Side-chain swaps in an antibody Fv against a PadR-family transcription regulator

The antibody Fv covered a largely helical surface, with its adjoining loops, on the target, a transcription regulator PadR N-terminal domain-containing protein. All structures and binding outcomes described here were computed, not measured.

Target sequence: MSEYSLKERVQMLTSSLVYGGPMTFEQIKKLDWLKNTSEYGILFYLREAERYEWIKTKCFKGDKPNIYSATAKGRKMADARD

Starting Fv: VH: EVQLVQSGAEVKKPGESLKISCKGSGYTNRFNALGWVRQMPGKGLEWMGIILIFLSIIRYSPSFQGQVTISADKSITTAYLQWSSLKASDTAMYYCARLTGSGKFDYWGQGTLVTVSS VL: DIVMTQTPLSSPVTLGQPASISCRSSQSLLSDDGETYLSWLQQRPGQPPRLLIYDVSNRYSGVPDRFSGSGAGTDFTLKISRVEAEDVGVYYCMQGQGPPFTFGGGTKVEIK

Folding the sequences together gives this model.
């Protein structure tokens, strides 16, 4: 059984963006706590974080990768947990 | 209540290694970061880096990247700041502080004075 | 990197008189979420810093109401309406918008 629940892992991803600043998917993959997580699993966490409105995705024209960043709601999630 | 308790003052010589610690107690929000802040004698505050103890996420200030190592032991809720080879210019007060998601340092440790002299 | 510039460097103040400290950022601190992550810290002689004001104008718990913060964009001000002896120390502004997190150079408040 995992040390963290699914919701906790989504919170961990959000916190990574809150404190680390905006990241591309390739940068997120390189986070140490995600090194053993599949790309599908990371995409699942990203979609869940977006559903909670804790992160947002900025898309660009051309070949520029998407950038994921924390929202104000995501920052408040990192503050309000006790 | 959150408390950050730092290890005691250190007197070292240039070239020696050092590892100082910051232990959190009452630290209930796992998603906050613990930051290291340097204050050189008579000078201002400089952010050195942060760690999310339970996530092993580390971010260094560009000025300190490669100069120090930040680490943690989550089993005892403790963060560390480490030098492999101290310089006289490392003489300073080192604070740990909790950084929240809203970008504020709301709890501070008492500081660890590091003196490096021959 | 966001550079935070404080003025004045030193503010000698008569006891009971107001003090005003300015902080200017090299770029706007208005985030795209509509928030401004600007805080003020107080460091009394021989003590660690402590949080006074967060989000430009919100007083942290236990901070007397003689401390107030204001500003927007790139220009911010901390005011002490009536300086008391316990207010002696160095005051720092700080931006918490994102790494690298940066501080102003500090303003020393002292009684003349």
């Amino acid at each position: 059984m995992s040390e963290y629940s699914l919701k906790e892992r989504v919170q961990m991803l959000t916190s990574s963006l809150v404190y680390g600043g905006p990241m591309t998917f390739e940068q997120i993959k390189k986070l140490d706590w995600l090194k053993n997580t599949s790309e599908y699993g990371i995409l699942f966490y990203l979609r869940e974080a977006e559903r909670y409105e804790w992160i947002k995705t900025k898309c660009f024209k051309g070949d520029k990768p998407n950038i994921y960043s924390a929202t104000a709601k995501g920052r408040k999630m990192a503050d309000a947990r006790d | 209540e959150v408390q950050l308790v730092q290890s005691g003052a250190e007197v070292k010589k240039p070239g020696e290694s050092l590892k100082i610690s910051c232990k959190g107690s009452g630290y209930t929000n796992r998603f906050n970061a613990l930051g290291w802040v340097r204050q050189m004698p008579g000078k201002g505050l400089e952010w050195m880096g942060i760690i999310l103890i339970f996530l092993s996420i580390i971010r260094y200030s560009p000025s300190f990247q490669g100069q120090v190592t930040i680490s943690a032991d989550k089993s005892i809720t403790t963060a560390y700041l480490q030098w492999s080879s101290l310089k006289a210019s490392d003489t300073a007060m080192y604070y740990c502080a909790r950084l929240t998601g809203s970008g504020k340092f709301d709890y501070w440790g008492q500081g660890t004075l590091v003196t490096v002299s021959s | 990197d966001i550079v935070m510039t404080q003025t004045p460097l030193s503010s000698p103040v008569t006891l009971g008189q107001p003090a005003s400290i300015s902080c200017r950022s090299s770029q706007s601190l208005l985030s795209d979420d509509g928030e401004t992550y600007l805080s003020w810290l107080q460091q009394r002689p021989g003590q660690p810093p402590r949080l006074l004001i967060y989000d430009v104008s919100n007083r942290y718990s236990g901070v007397p109401d003689r401390f107030s913060g204001s500003g927007a964009g790139t220009d911010f001000t901390l005011k002490i309406s009536r300086v008391e002896a316990e207010d002696v120390g160095v005051y720092y502004c700080m931006q918490g918008q994102g790494p690298p997190f940066t501080f102003g150079g500090g303003t020393k408040v002292e009684i003349k």

Numbering is sequential along each chain; antibody residues carry the prefix VH or VL, and unprefixed residues belong to the target. In the starting model, the VH loops surrounded Y19, covered nearby Q11, M12 and S15, and reached A78, D79 and D82 at the C-terminal end. VL met G20, K56, A72 and R75. Each trial was compared with the parent sequence, the best design up to that point.

Trial 1. VH T28N replaced a CDR-H1 threonine that rested against D82. Predicted affinity was essentially unchanged, and the parent sequence was kept. The asparagine only grazed D82, while VH R98 gained a salt bridge to it, which may have offset the lost packing.

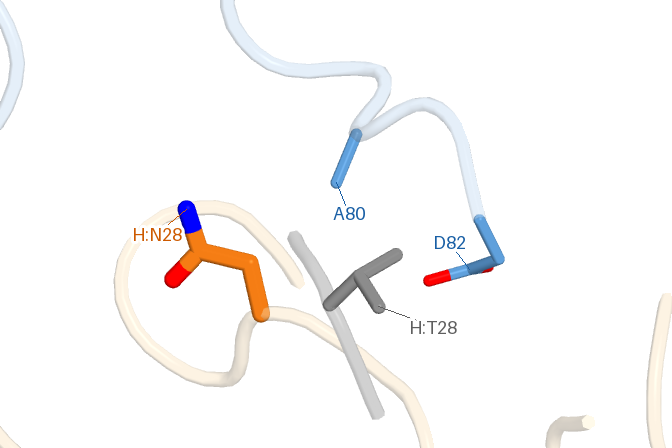
VH T28N beside A80 and D82, with the old side chain in gray, the new one in orange and target residues in blue. Throughout, dashed lines are the polar contacts of just the one model drawn; a bond that most other predictions lack is treated as absent in the text.

Trial 2. VH T100H, VH G101D and VH S102G altered a CDR-H3 stretch in which each residue hydrogen-bonded to D79; the glycine backbone also bonded to Y19 and R75. Predicted affinity fell sharply. These bonds disappeared, as did those from CDR-H1 to Y19. An aspartate near acidic D79 was plausibly unfavorable, although the trial did not separate the swaps.

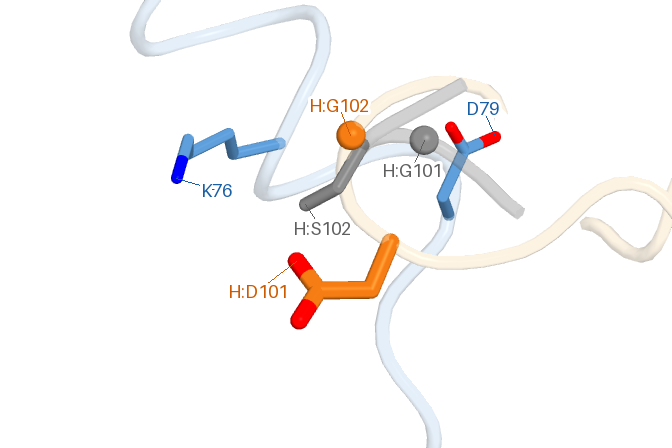
VH G101D and VH S102G near K76 and D79, with the old binder overlaid on the new pose.

Trial 3. VH N32D, VH T100H and VL Y37D were combined. The asparagine had hydrogen-bonded to Y19 and the A78 backbone, the threonine had bonded to D79, and the tyrosine had lain against R75. The result was a fall in predicted affinity. VL D37 formed salt bridges with R75 and K76, and VH H100 bonded to the A78 backbone, but VH D32 sat close to the negative charge of D82. Repulsion and lost hydrogen bonds may have outweighed the gains.

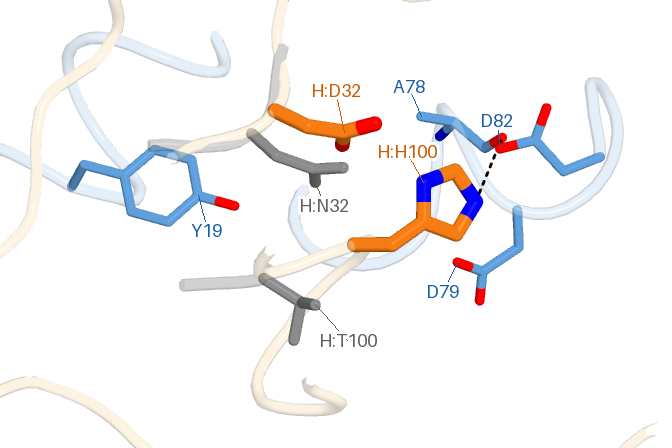
VH T100H and VH N32D with Y19, A78, D79 and D82.

Trial 4. VH F31M, VH T100I and VH G101R replaced a phenylalanine nestled among Q11, M12, S15 and A78, along with two CDR-H3 partners of D79. Predicted affinity fell steeply. The Fv could not be placed reliably on the target, so no contacts were available to explain the loss.

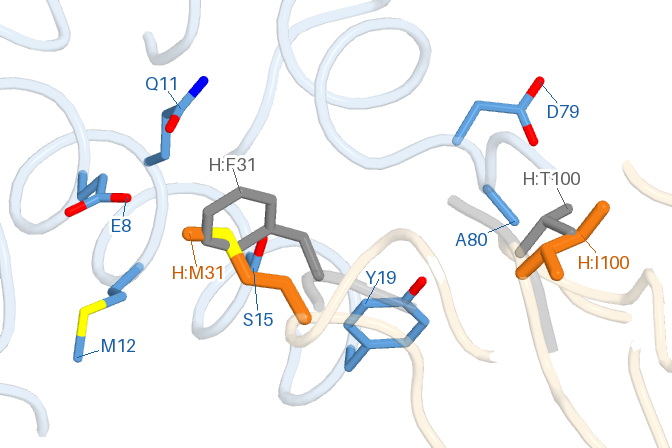
VH F31M and VH T100I with target residues including M12, S15, Y19 and D79.

Trial 5. VH L52W, VH R59Y and VL D32Q changed a leucine touching S15 and Y19, an arginine bonded to the G20 backbone, and an aspartate paired with K56. Predicted affinity fell. The tryptophan additionally reached M12 and S16, and the tyrosine lay against Y19 and G20, but the glutamine only brushed K56 and K58. The extra aromatic packing apparently did not repay the lost hydrogen bond and salt bridge.

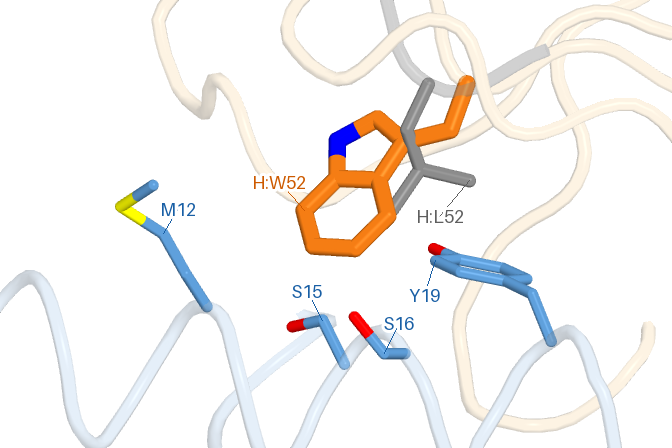
VH L52W with M12, S15, S16 and Y19.

Trial 6. VH N32W, VH L99F and VH T100V replaced two hydrogen-bond partners of Y19 and one of D79, respectively. Together they lowered predicted affinity. The tryptophan scarcely reached Y19, while the phenylalanine and valine touched Y19 and D79 without bonding. Nonpolar contact was probably a poor substitute around a tyrosine hydroxyl and a carboxylate.

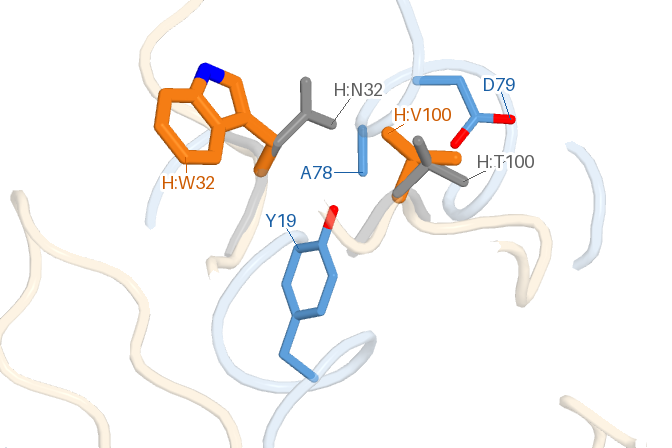
VH N32W and VH T100V with Y19, A78 and D79.

Trial 7. VL P99T exchanged the CDR-L3 proline that sat against G20. Predicted affinity held about level, and the swap was not retained. The threonine made no lasting contact, and the VH F31 backbone bond moved from Y19 to S15. The proline's contact therefore seemed to contribute little.

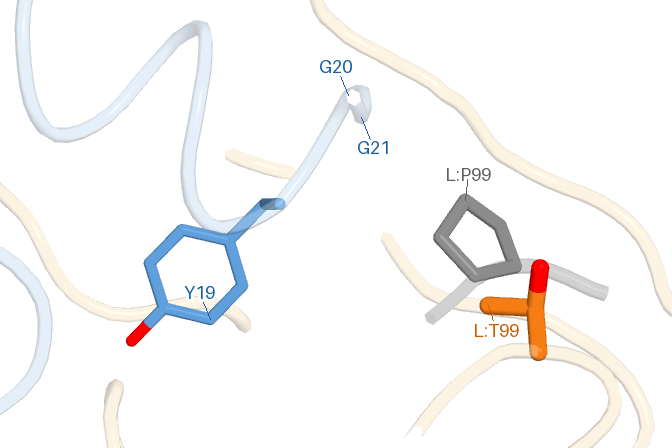
VL P99T beside Y19, G20 and G21.

Trial 8. VH T100Y changed only the threonine that hydrogen-bonded to D79. Predicted affinity dropped. The tyrosine leaned on D79 without bonding, and VH F31 and VH N32 lost their bonds to Y19. The large ring may have disturbed the fit of neighboring CDR-H1.

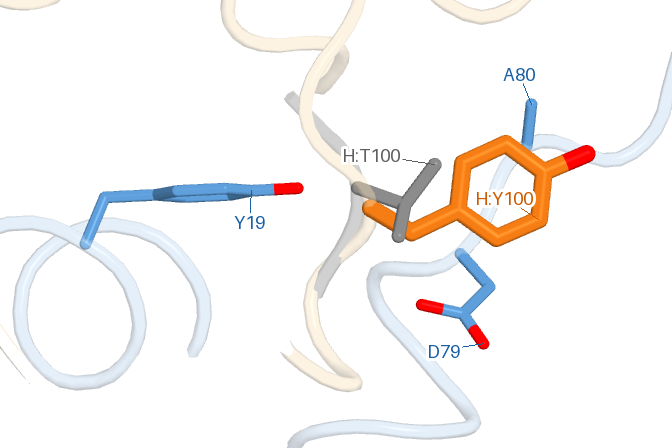
VH T100Y with Y19, D79 and A80.

Trial 9. VH A33T enlarged a CDR-H1 alanine in contact with Y19. A fall in predicted affinity followed. The threonine still touched Y19, but VH F31 and VH N32 no longer bonded to it, and VH N32 also released the A78 backbone. A branched side chain probably crowded this position.

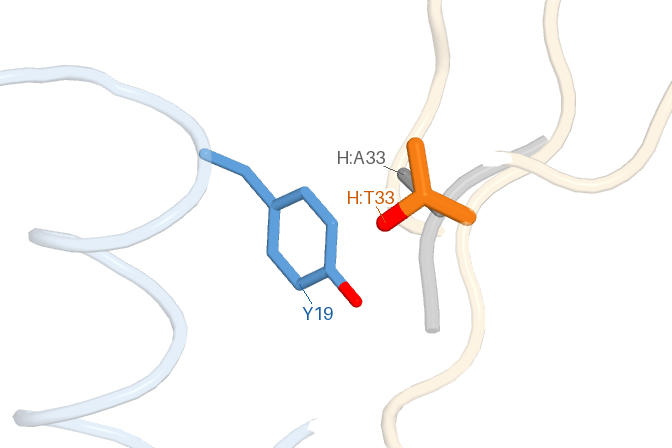
VH A33T next to Y19.

Trial 10. VH N29S shortened a CDR-H1 residue that hydrogen-bonded to the backbone of A78 and D79. Predicted affinity rose sharply, and this design became the parent sequence. The serine bonded to the backbone of A78 and A80 while resting against D79. VH N32 gained a bond to D79 as VH S102 lost its backbone bond there. The shorter polar side chain likely fitted the exposed backbone at the helix end better.

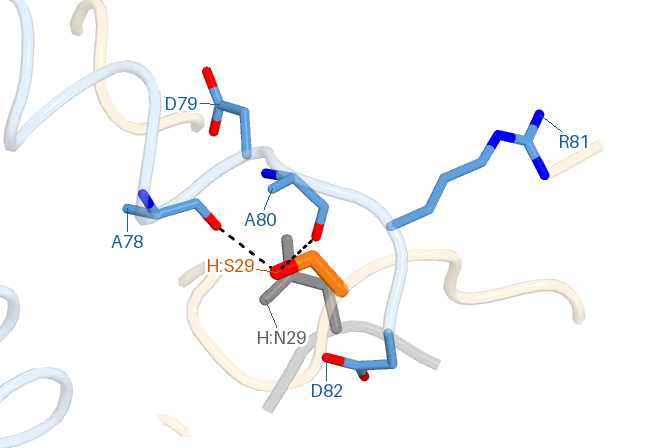
VH N29S with A78, D79, A80, R81 and D82.

Trial 11. VH I57V, VH T100S and VL P99Q were made in the new parent sequence. There the isoleucine touched W33, the threonine only skimmed Y19 and D79, and the proline covered Y19, G20 and G21. Predicted affinity fell. The valine met S16, the serine remained peripheral, and the glutamine bonded to the Y19 backbone. VH F31 lost its A78 contact and its bond to Y19, so a shift in CDR-H1 may have contributed.

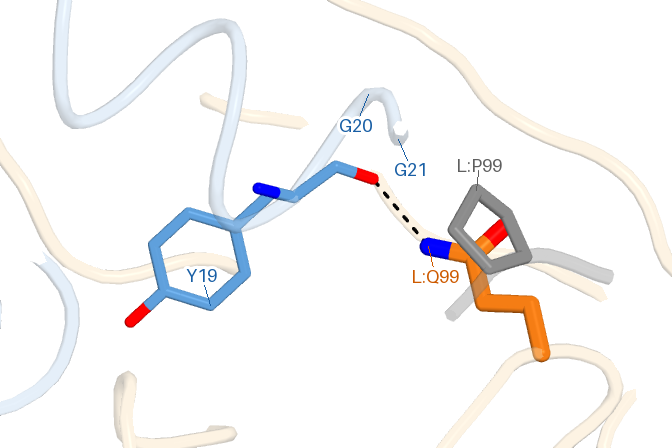
VL P99Q beside Y19, G20 and G21.

Trial 12. VH I57V and VH T100S, at the same W33 contact and edge of D79, were joined by VH F54L, at a CDR-H2 residue whose backbone bonded to Y4. Predicted affinity rose, and all three swaps entered the parent sequence. The leucine only grazed Y4, the valine settled against S16 and L31, and the serine stayed peripheral. VH L52 regained S15 and VH L55 reached W33, although VH N32 lost its hydrogen bonds. Better CDR-H2 packing was a plausible cause, but no single swap could be credited.

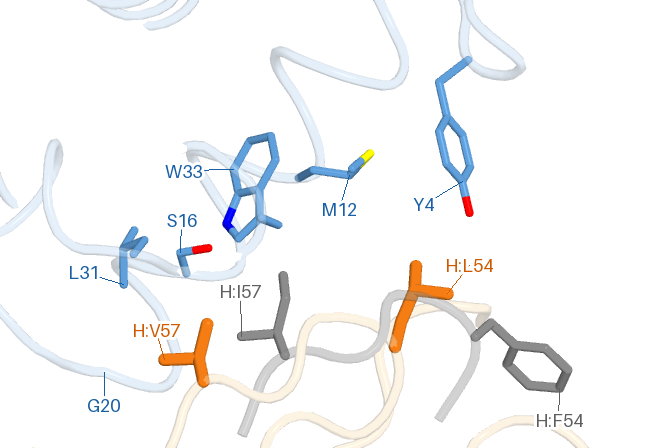
VH I57V and VH F54L with target residues including Y4, S16, L31 and W33.

Trial 13. VH S56N, VL Q97L and VL P99Q replaced a serine without a stable contact, a glutamine whose backbone bonded to R75, and the proline over G20 and G21. Predicted affinity hardly moved, leaving the parent sequence in place. VH N56 brushed the target's D32, VL L97 and VL Y37 lost touch with R75, and VL Q99 bonded to the Y19 backbone. Gains and losses may have cancelled.

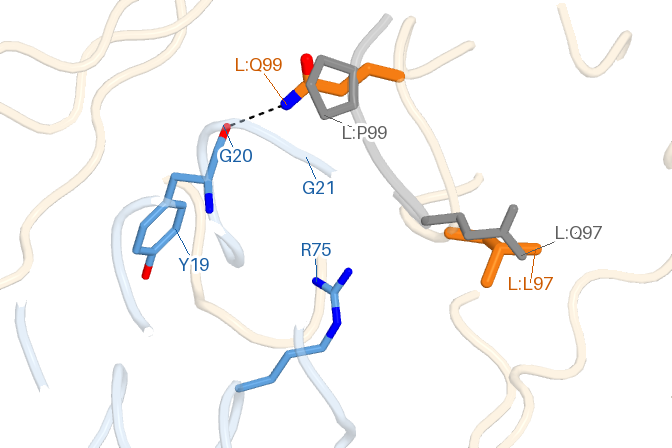
VL P99Q and VL Q97L with Y19, G20, G21 and R75.

Trial 14. VH G101Q added a side chain to the glycine whose backbone bonded to Y19, R75 and D79. Predicted affinity declined. The glutamine bonded to all three and also pressed against A78, yet VH T28 lost R81 and D82, and VH S29 lost its bond to A78. The added bulk appeared to displace the target's C-terminal end from CDR-H1.

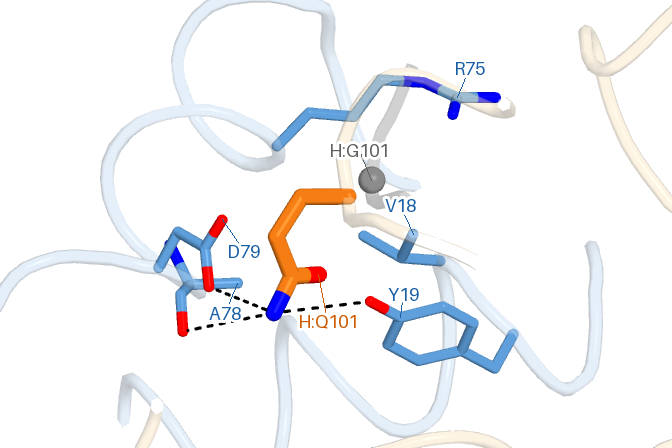
VH G101Q with V18, Y19, R75, A78 and D79.

Trial 15. VH L52H, VH L55Y and VH G101W placed aromatic residues at the leucine touching S15 and Y19, the leucine touching M12 and W33, and the same CDR-H3 glycine. The fall in predicted affinity was large. No dependable model of the complex emerged, leaving the cause unresolved, though crowding at VH 101 would fit the other swaps there.

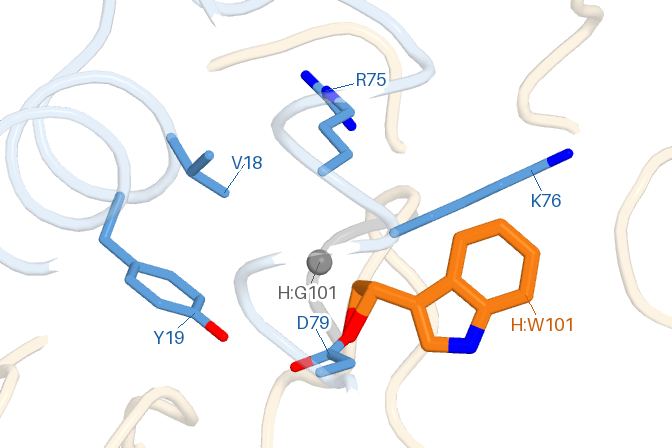
VH G101W with V18, Y19, R75, K76 and D79.

The best design came from trial 12 and carried VH N29S, VH F54L, VH I57V and VH T100S. Its predicted affinity was far above that of the starting Fv, and its interface was modelled with confidence.

Final Fv: VH: EVQLVQSGAEVKKPGESLKISCKGSGYTSRFNALGWVRQMPGKGLEWMGIILILLSVIRYSPSFQGQVTISADKSITTAYLQWSSLKASDTAMYYCARLSGSGKFDYWGQGTLVTVSS VL: DIVMTQTPLSSPVTLGQPASISCRSSQSLLSDDGETYLSWLQQRPGQPPRLLIYDVSNRYSGVPDRFSGSGAGTDFTLKISRVEAEDVGVYYCMQGQGPPFTFGGGTKVEIK

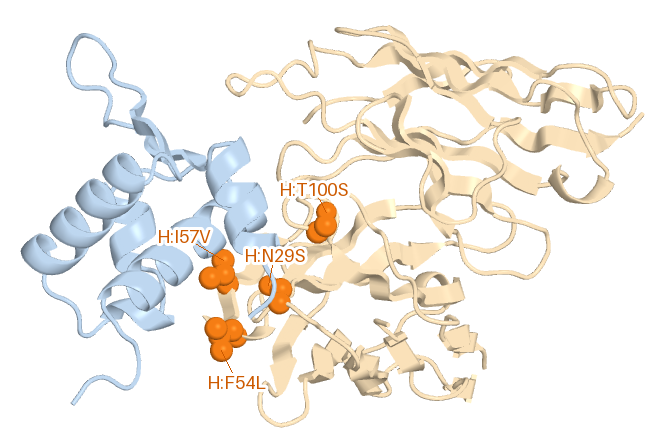
The final complex, with the target in pale blue, the binder in pale orange and side chains that differ from the start as orange spheres.

Overall, the predictions favored small residues around Y19 and the helix end at A78 to A80. Single swaps gave the clearest support to serine at VH 29, which bonded to the target backbone, alanine at VH 33, and glycine at VH 101, whose own backbone linked Y19, R75 and D79. VH 100 suited a small hydroxyl side chain, threonine or serine.

The favored design also laid aromatic VH F31 and aliphatic VH L52, VH L55, VH V57 and VH L99 across M12, S15, S16, Y19, L31 and W33. Around them, VH R30 paired with E8 and D82, VH R59 bonded to G20, and VL D32 paired with K56, though none of these roles was tested alone. The predictions argued against bulk at VH 33, VH 100 and VH 101 and, less directly, against acidic residues near D79 and D82 or trading polar bonds for larger rings.